Client: The target is a YCII-related domain-containing protein from Pseudomonadota. The site mixes exposed hydrophobic side chains with charged ones, many acidic, so how can a nanobody cover the greasy parts without burying a charge unpaired?

The target sequence is: MHYVIHCLDHDGAVDKRLANYEDHKAYLAQAPVKTVISGPLLADDEETMIGSCFVLEADSLAEVEDFNRNDPFAKVGLWKSVSIRPFSKRVDNR

The starting nanobody is: QVQLQESGGGLVQPGGSLRLSCAASGFTFDSYFSNWVRQAPEKGLEWVSAILGSKGKKYYKDSVKGRFTVSRDNAKNTLYLQMNSLKPEDAAQYYCAKEIFRGGYWKEYRGQGTQVTVSS

Structure prediction before any mutation:
Amino acid sequence: MHYVIHCLDHDGAVDKRLANYEDHKAYLAQAPVKTVISGPLLADDEETMIGSCFVLEADSLAEVEDFNRNDPFAKVGLWKSVSIRPFSKRVDNR
Amino acid sequence: QVQLQESGGGLVQPGGSLRLSCAASGFTFDSYFSNWVRQAPEKGLEWVSAILGSKGKKYYKDSVKGRFTVSRDNAKNTLYLQMNSLKPEDAAQYYCAKEIFRGGYWKEYRGQGTQVTVSS
Repeated sequence: MHYVIHCLDHDGAVDKRLANYEDHKAYLAQAPVKTVISGPLLADDEETMIGSCFVLEADSLAEVEDFNRNDPFAKVGLWKSVSIRPFSKRVDNR
Repeated sequence: QVQLQESGGGLVQPGGSLRLSCAASGFTFDSYFSNWVRQAPEKGLEWVSAILGSKGKKYYKDSVKGRFTVSRDNAKNTLYLQMNSLKPEDAAQYYCAKEIFRGGYWKEYRGQGTQVTVSS
């Protein structure tokens, strides 16, 4: 099953994001879920990072929730909101 | 092919200054994210500073604010880190990194680094 995670940072949190980015990358490299695509969400200027978005392949919602909860970004309280939804992949032109 | 070459490291006394440079070649103009990271012998990679976006917004780790200044010269495709008031805890291998859009995704490139040593 595919899942989408949509996370928004607290206001003015770019330095906090940058300070934890190396730990976040290390976490993703060893995480048990299959990341299909991920990256930062951007503000309307298309440059300023304001969040994180993931499309994952996993066996259950609980597995995705555990993955998200253990992210170094989550542990330092970077995100003011997190939304997780099952996702039906209809088109994939990658 | 993208290549990054750091330079300007060396040995300085506490309170001294160094200016690091990072020359980039072979990159496409799509890159807007450049940063400095460092690695001390007993620690993992630690983020130091970033310059981001078309307007060049600058960000710093709290422990270096007021002492370090990041800048870039897009015409020369070069990133700089001016390091003042150096402390023994700043001693590390310093790397520049750039994220470049290639093959439909952002990819990070990192140089071989330059050593900064701070000792009395």

Consultant: Every structure and every shift in binding here comes from computation, not measurement. Numbering runs sequentially along each chain, not by an antibody scheme. At the start, binder Phe33, Trp47 and Tyr59 gather around Leu18 on a target helix. Binder Glu99 hydrogen-bonds to target Tyr21, and binder Ser54 to Glu47 in a target loop. Binder Lys65, Glu108 and Arg110 form salt bridges with target Asp15, Lys25 and Glu22, respectively.

Client: Each round builds on the incumbent, the best design so far. What does K55A in CDR2 do?

Consultant: Predicted affinity is about the same, so the starting design stays. Lysine and alanine both only graze target Glu47, which suggests the lysine contributes little.

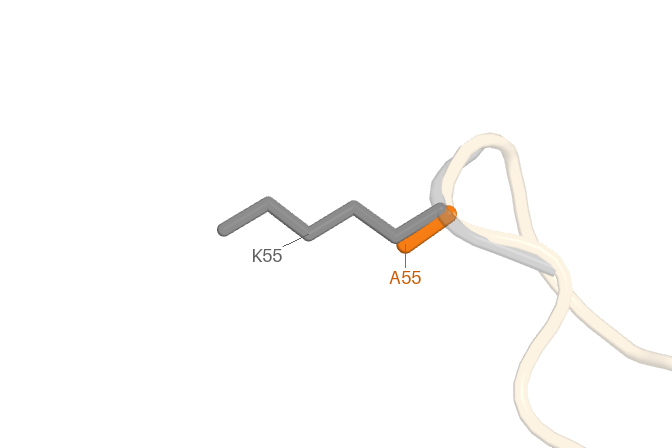
K55A is shown with the old side chain gray and the new one orange; target residues, blue in close-ups, are too distant to appear here. Each close-up shows one of several predicted models, with close polar atoms joined by dashes; only those that persist from model to model count as bonds in the text.

Client: And G104R, in CDR3?

Consultant: It is predicted to improve binding and is carried forward. Neither glycine nor arginine holds a steady target contact. Elsewhere, binder Arg110 loses both its salt bridge to target Glu22 and its unfavorable proximity to target Lys25, so the contacts offer no clear explanation.

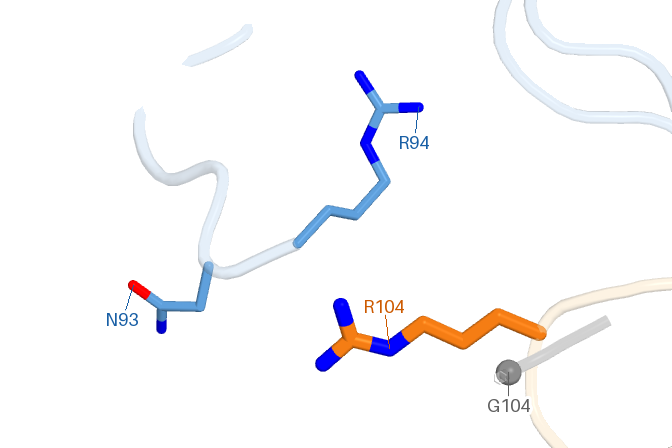
G104R is shown with target Asn93 and Arg94.

Client: What about A50W in CDR2?

Consultant: Predicted affinity is far lower. Alanine just brushes target Leu18, and with tryptophan the complex cannot be modelled confidently. There is probably no room for so large a ring.

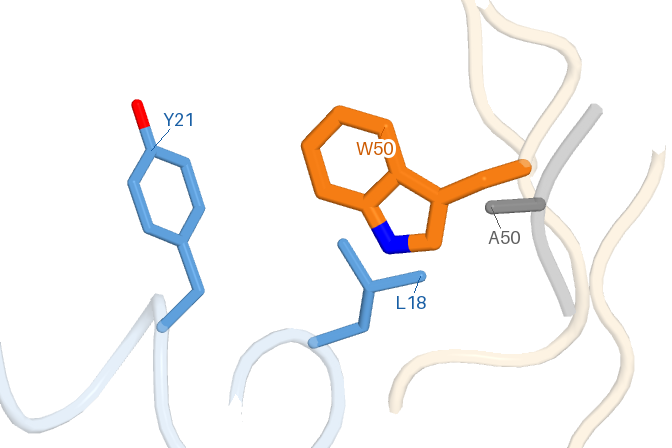
A50W is shown with target Leu18 and Tyr21.

Client: How does L52R fare, in the same loop?

Consultant: It is far inferior by the score. The leucine rests against target Leu18, whereas the arginine variant has no reliable placement. A long, charged side chain plausibly suits this hydrophobic patch poorly.

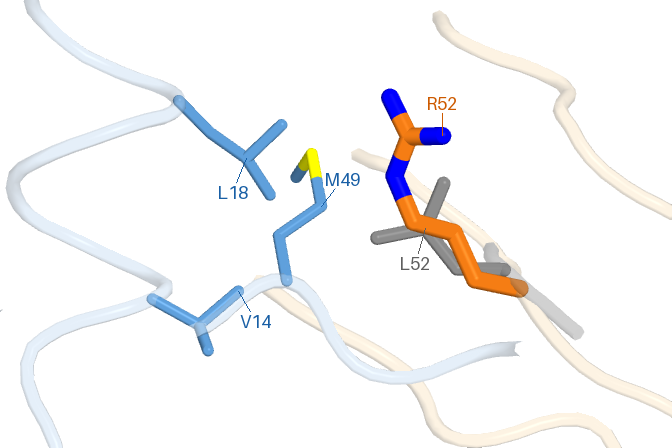
L52R is shown with target Val14, Leu18 and Met49.

Client: And L52T?

Consultant: That is predicted to impair binding, so Leu52 stays. Threonine gives up the packing against target Leu18 and only skims target Glu47. It seems too short and polar to replace leucine.

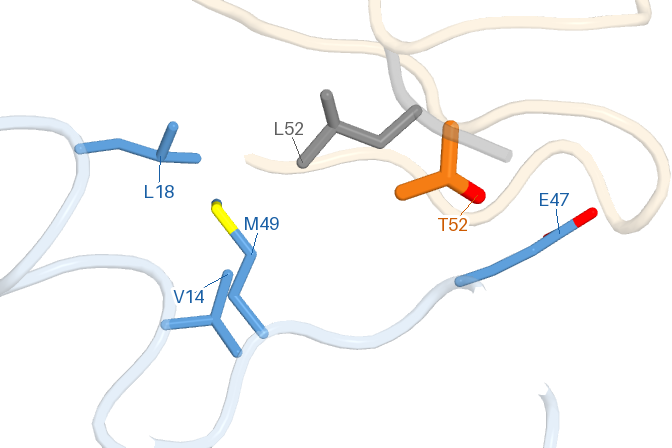
L52T is shown with target Val14, Leu18, Glu47 and Met49.

Client: What happens with R104Y?

Consultant: Predicted affinity is lower, and the incumbent keeps Arg104. Tyrosine leans on target Arg94, where arginine has no steady partner, and binder Arg110 again sits by target Glu22 and Lys25. An added contact need not be a net gain.

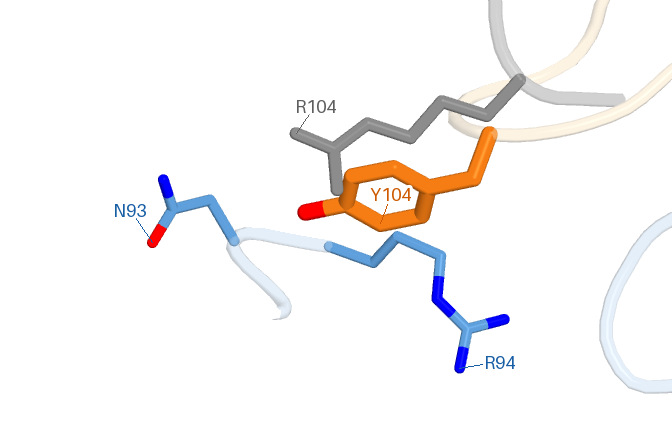
R104Y is shown with target Asn93 and Arg94.

Client: Suppose L52G, Y59N, E99D and R104L come together?

Consultant: The set is predicted to impair binding severely, and no trustworthy complex emerges. In the incumbent, Leu52 and Tyr59 cover target Leu18, with Tyr59 also on target Val14. Binder Glu99 hydrogen-bonds to target Tyr21 and pairs with target Lys25, while Arg104 has no stable contact. Shortening three contacting side chains probably strips away much support, but no single mutation can be blamed.

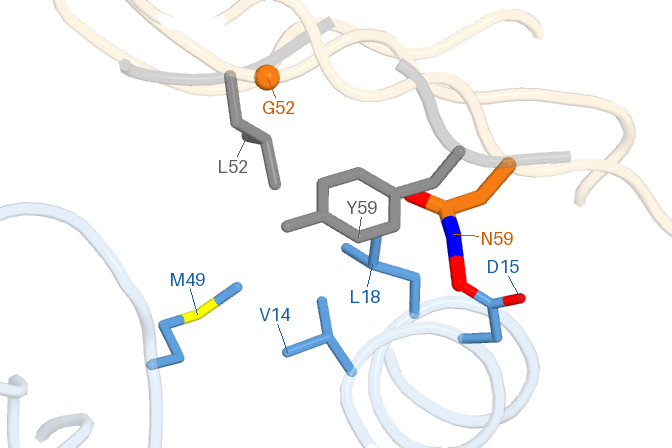
Y59N and L52G are shown with target Val14, Asp15, Leu18 and Met49.

Client: What does G53T do in CDR2?

Consultant: It is inferior by the score. Both residues make only glancing contact with target Glu47, so the contacts don't explain it. Perhaps the loop needs a backbone shape that glycine adopts more easily.

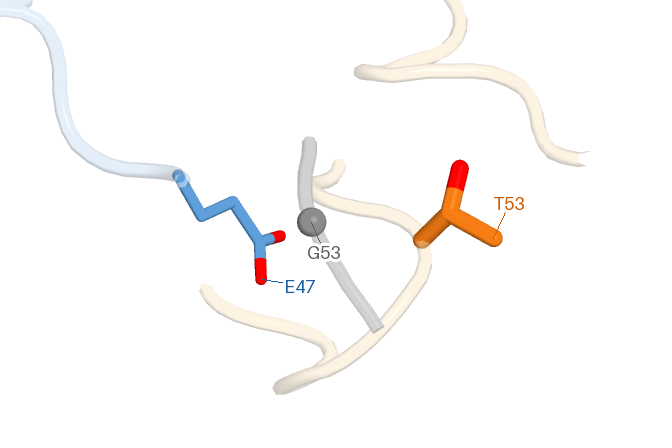
G53T is shown with target Glu47.

Client: How about F33I, G53P, S54F and F101W in one round?

Consultant: Predicted affinity is much lower, with no dependable binding arrangement. The incumbent's Phe33 lies against target Leu18, Tyr21 and Met49, and its Ser54 hydrogen-bonds to target Glu47; its Gly53 and Phe101 make little or no contact. Lost packing, a lost hydroxyl or a proline-stiffened loop could each matter, but this round cannot separate them.

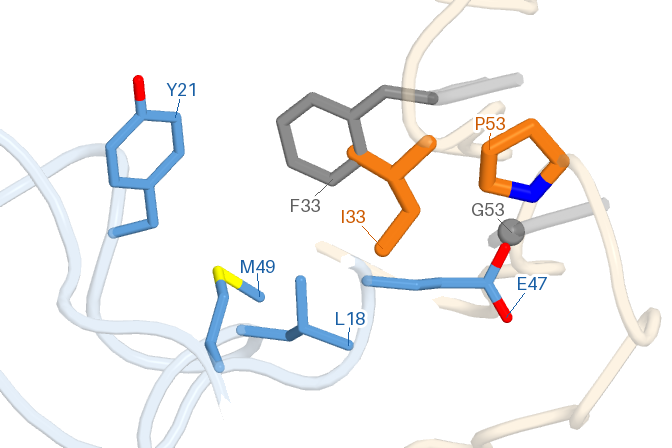
F33I and G53P are shown with target Leu18, Tyr21, Glu47 and Met49.

Client: And F29S, Y32F, S54K and K55R?

Consultant: This combination is superior by the score, and all four join the incumbent. CDR1 positions 29 and 32 have no steady contact before or after. Lys54 keeps the backbone hydrogen bond to target Glu47 but loses serine's other one, and Arg55, like the lysine, only grazes that residue. Binder Glu99 also loses its salt bridge to target Lys25. More positive charge near the acidic loop may help, though no mutation can be credited alone.

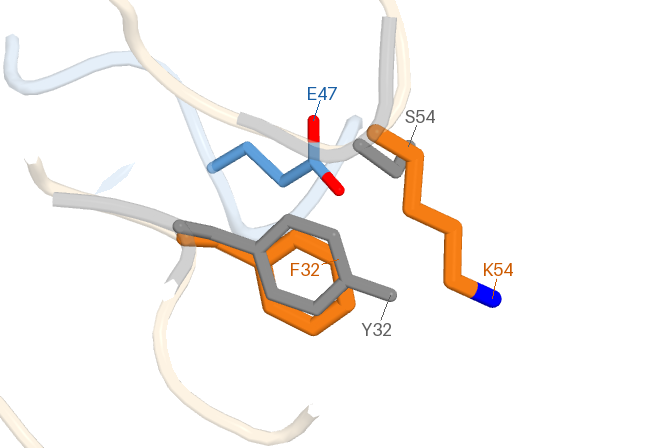
S54K and Y32F are shown with target Glu47.

Client: What comes of F33L in CDR1?

Consultant: Predicted affinity is higher, making this the new incumbent. Leucine packs against target Leu18 and Tyr21 just as phenylalanine does. Meanwhile, binder Arg55 gains a salt bridge to target Glu47, and binder Glu99 stops packing against Tyr21. The smaller side chain may let the binder settle differently against the acidic loop.

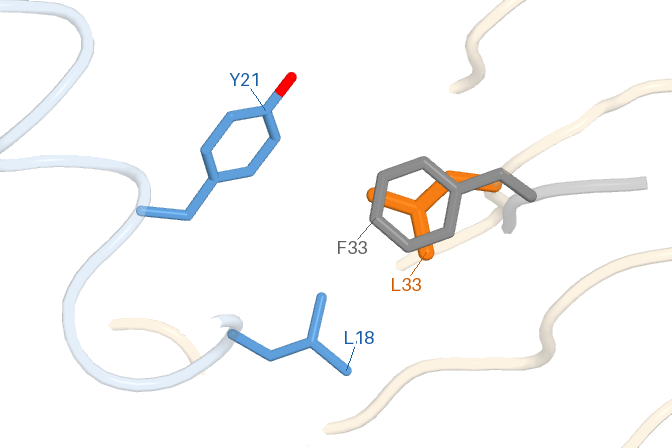
F33L is shown with target Leu18 and Tyr21.

Client: And the same swap next door, F32L?

Consultant: It is predicted to impair binding. In the current incumbent, Phe32 lies against target Leu42, Glu47 and Met49, whereas leucine scarcely reaches Glu47. The ring appears to span a surface that leucine cannot.

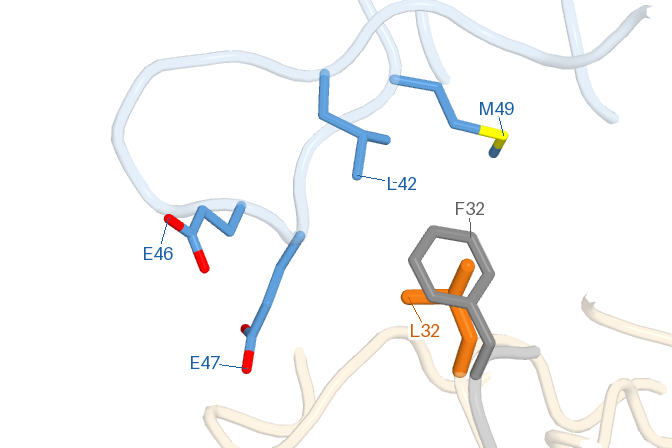
F32L is shown with target Leu42, Glu46, Glu47 and Met49.

Client: What about F32Y, L52I, R104G and Y105D together?

Consultant: They are inferior by the score, and none is kept. Tyr32 hydrogen-bonds to the backbone of target Glu47 and still packs against Glu47 and Met49, but loses Leu42. Position 52 shifts from target Met49 to Leu18. Gly104 loses arginine's faint contact with target Asn93 and Arg94, and position 105 stays unengaged. Elsewhere, binder Trp47 and Glu99 gain packing against target Asp15 and Tyr21, while binder Val37 leaves target Glu22. The cause cannot be isolated.

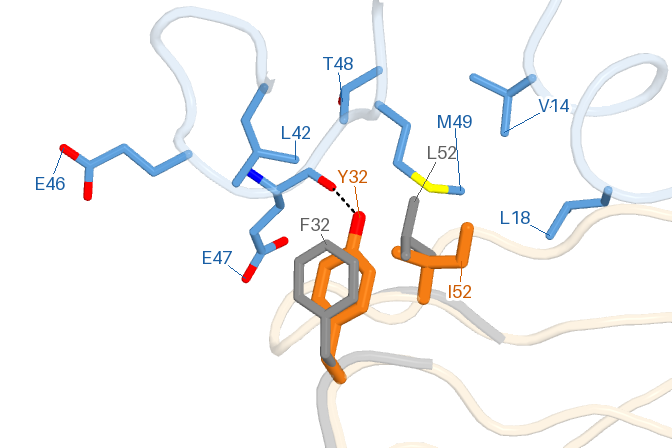
F32Y and L52I are shown with target Val14, Leu18, Leu42, Glu46, Glu47, Thr48 and Met49.

Client: What does the charge reversal R104D do?

Consultant: Predicted affinity is essentially unchanged, so Arg104 stays. Arginine only brushes target Asn93 and Arg94, and aspartate has no lasting contact. That argues against positive charge as the reason for the earlier G104R gain.

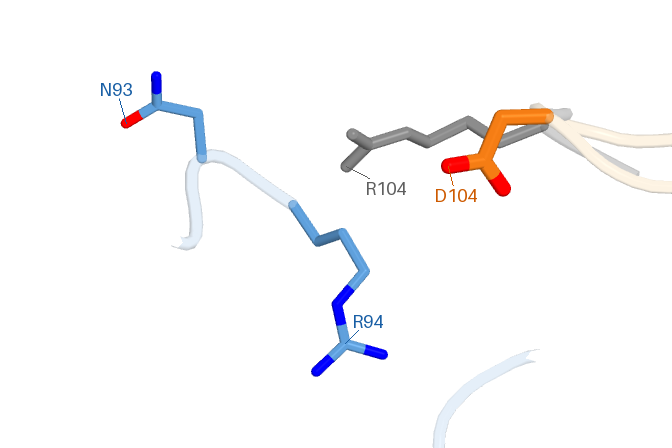
R104D is shown with target Asn93 and Arg94.

Client: And Y59R in CDR2?

Consultant: It is predicted to impair binding. Tyrosine covers target Val14, Asp15 and Leu18; arginine still meets Val14 and Leu18 and forms a salt bridge with Asp15. That pairing presumably fails to repay the loss of the ring and the cost of removing water from the charges.

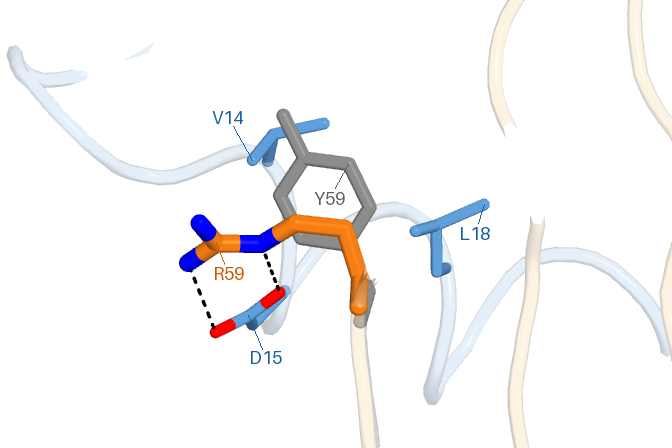
Y59R is shown with target Val14, Asp15 and Leu18.

Client: How does L52F do?

Consultant: It is far inferior by the score. Leucine contacts target Met49, and phenylalanine adds target Glu47. However, binder Phe32 loses its own packing against Glu47, while binder Glu99 regains packing against target Tyr21. The larger ring may compete with Phe32 for space.

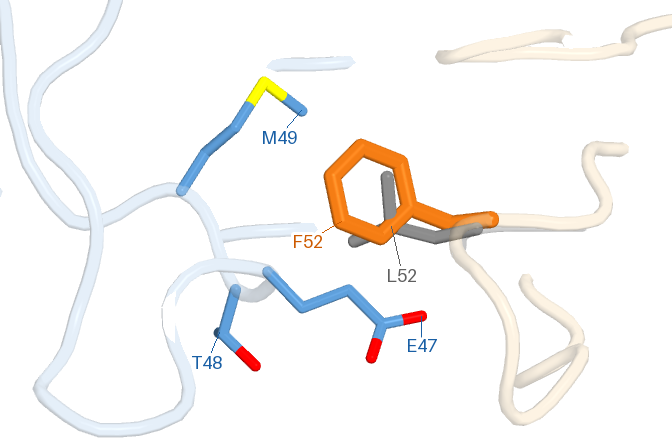
L52F is shown with target Glu47, Thr48 and Met49.

Client: Which design is best overall?

Consultant: The one carrying F29S, Y32F, F33L, S54K, K55R and G104R. Its predicted affinity is far higher than the start's, and its interface is modelled confidently.

Its sequence is: QVQLQESGGGLVQPGGSLRLSCAASGFTSDSFLSNWVRQAPEKGLEWVSAILGKRGKKYYKDSVKGRFTVSRDNAKNTLYLQMNSLKPEDAAQYYCAKEIFRGRYWKEYRGQGTQVTVSS

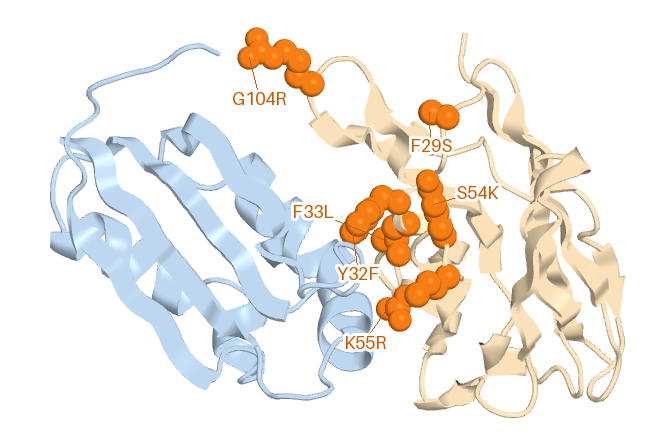
The final complex shows the target in pale blue and the binder in pale orange, with side chains that differ from the start as orange spheres.

Client: So what does this target want from a binder?

Consultant: The predictions favor a closely fitted hydrophobic center. Binder Leu33, Trp47 and Tyr59 surround target Leu18, with leucine preferred to phenylalanine at 33 and tyrosine to arginine at 59. Binder Phe32 and Leu52 cover target Met49, where an aromatic ring at 32 and a medium aliphatic chain at 52 do best.

Around that center, they favor polar partners. Binder Arg55 forms salt bridges with target Asp45 and Glu47, and binder Lys54 makes a backbone hydrogen bond to Glu47. Along the helix, binder Glu99, Glu108 and Arg110 meet target Tyr21, Lys25 and Glu22, though none of those three is tested alone.

They also favor keeping Ala50 and Gly53 small, while position 104 tolerates either charge. Avoid tyrosine at 104, a charged, polar or aromatic residue at 52, and trading the ring at 59 for a salt bridge.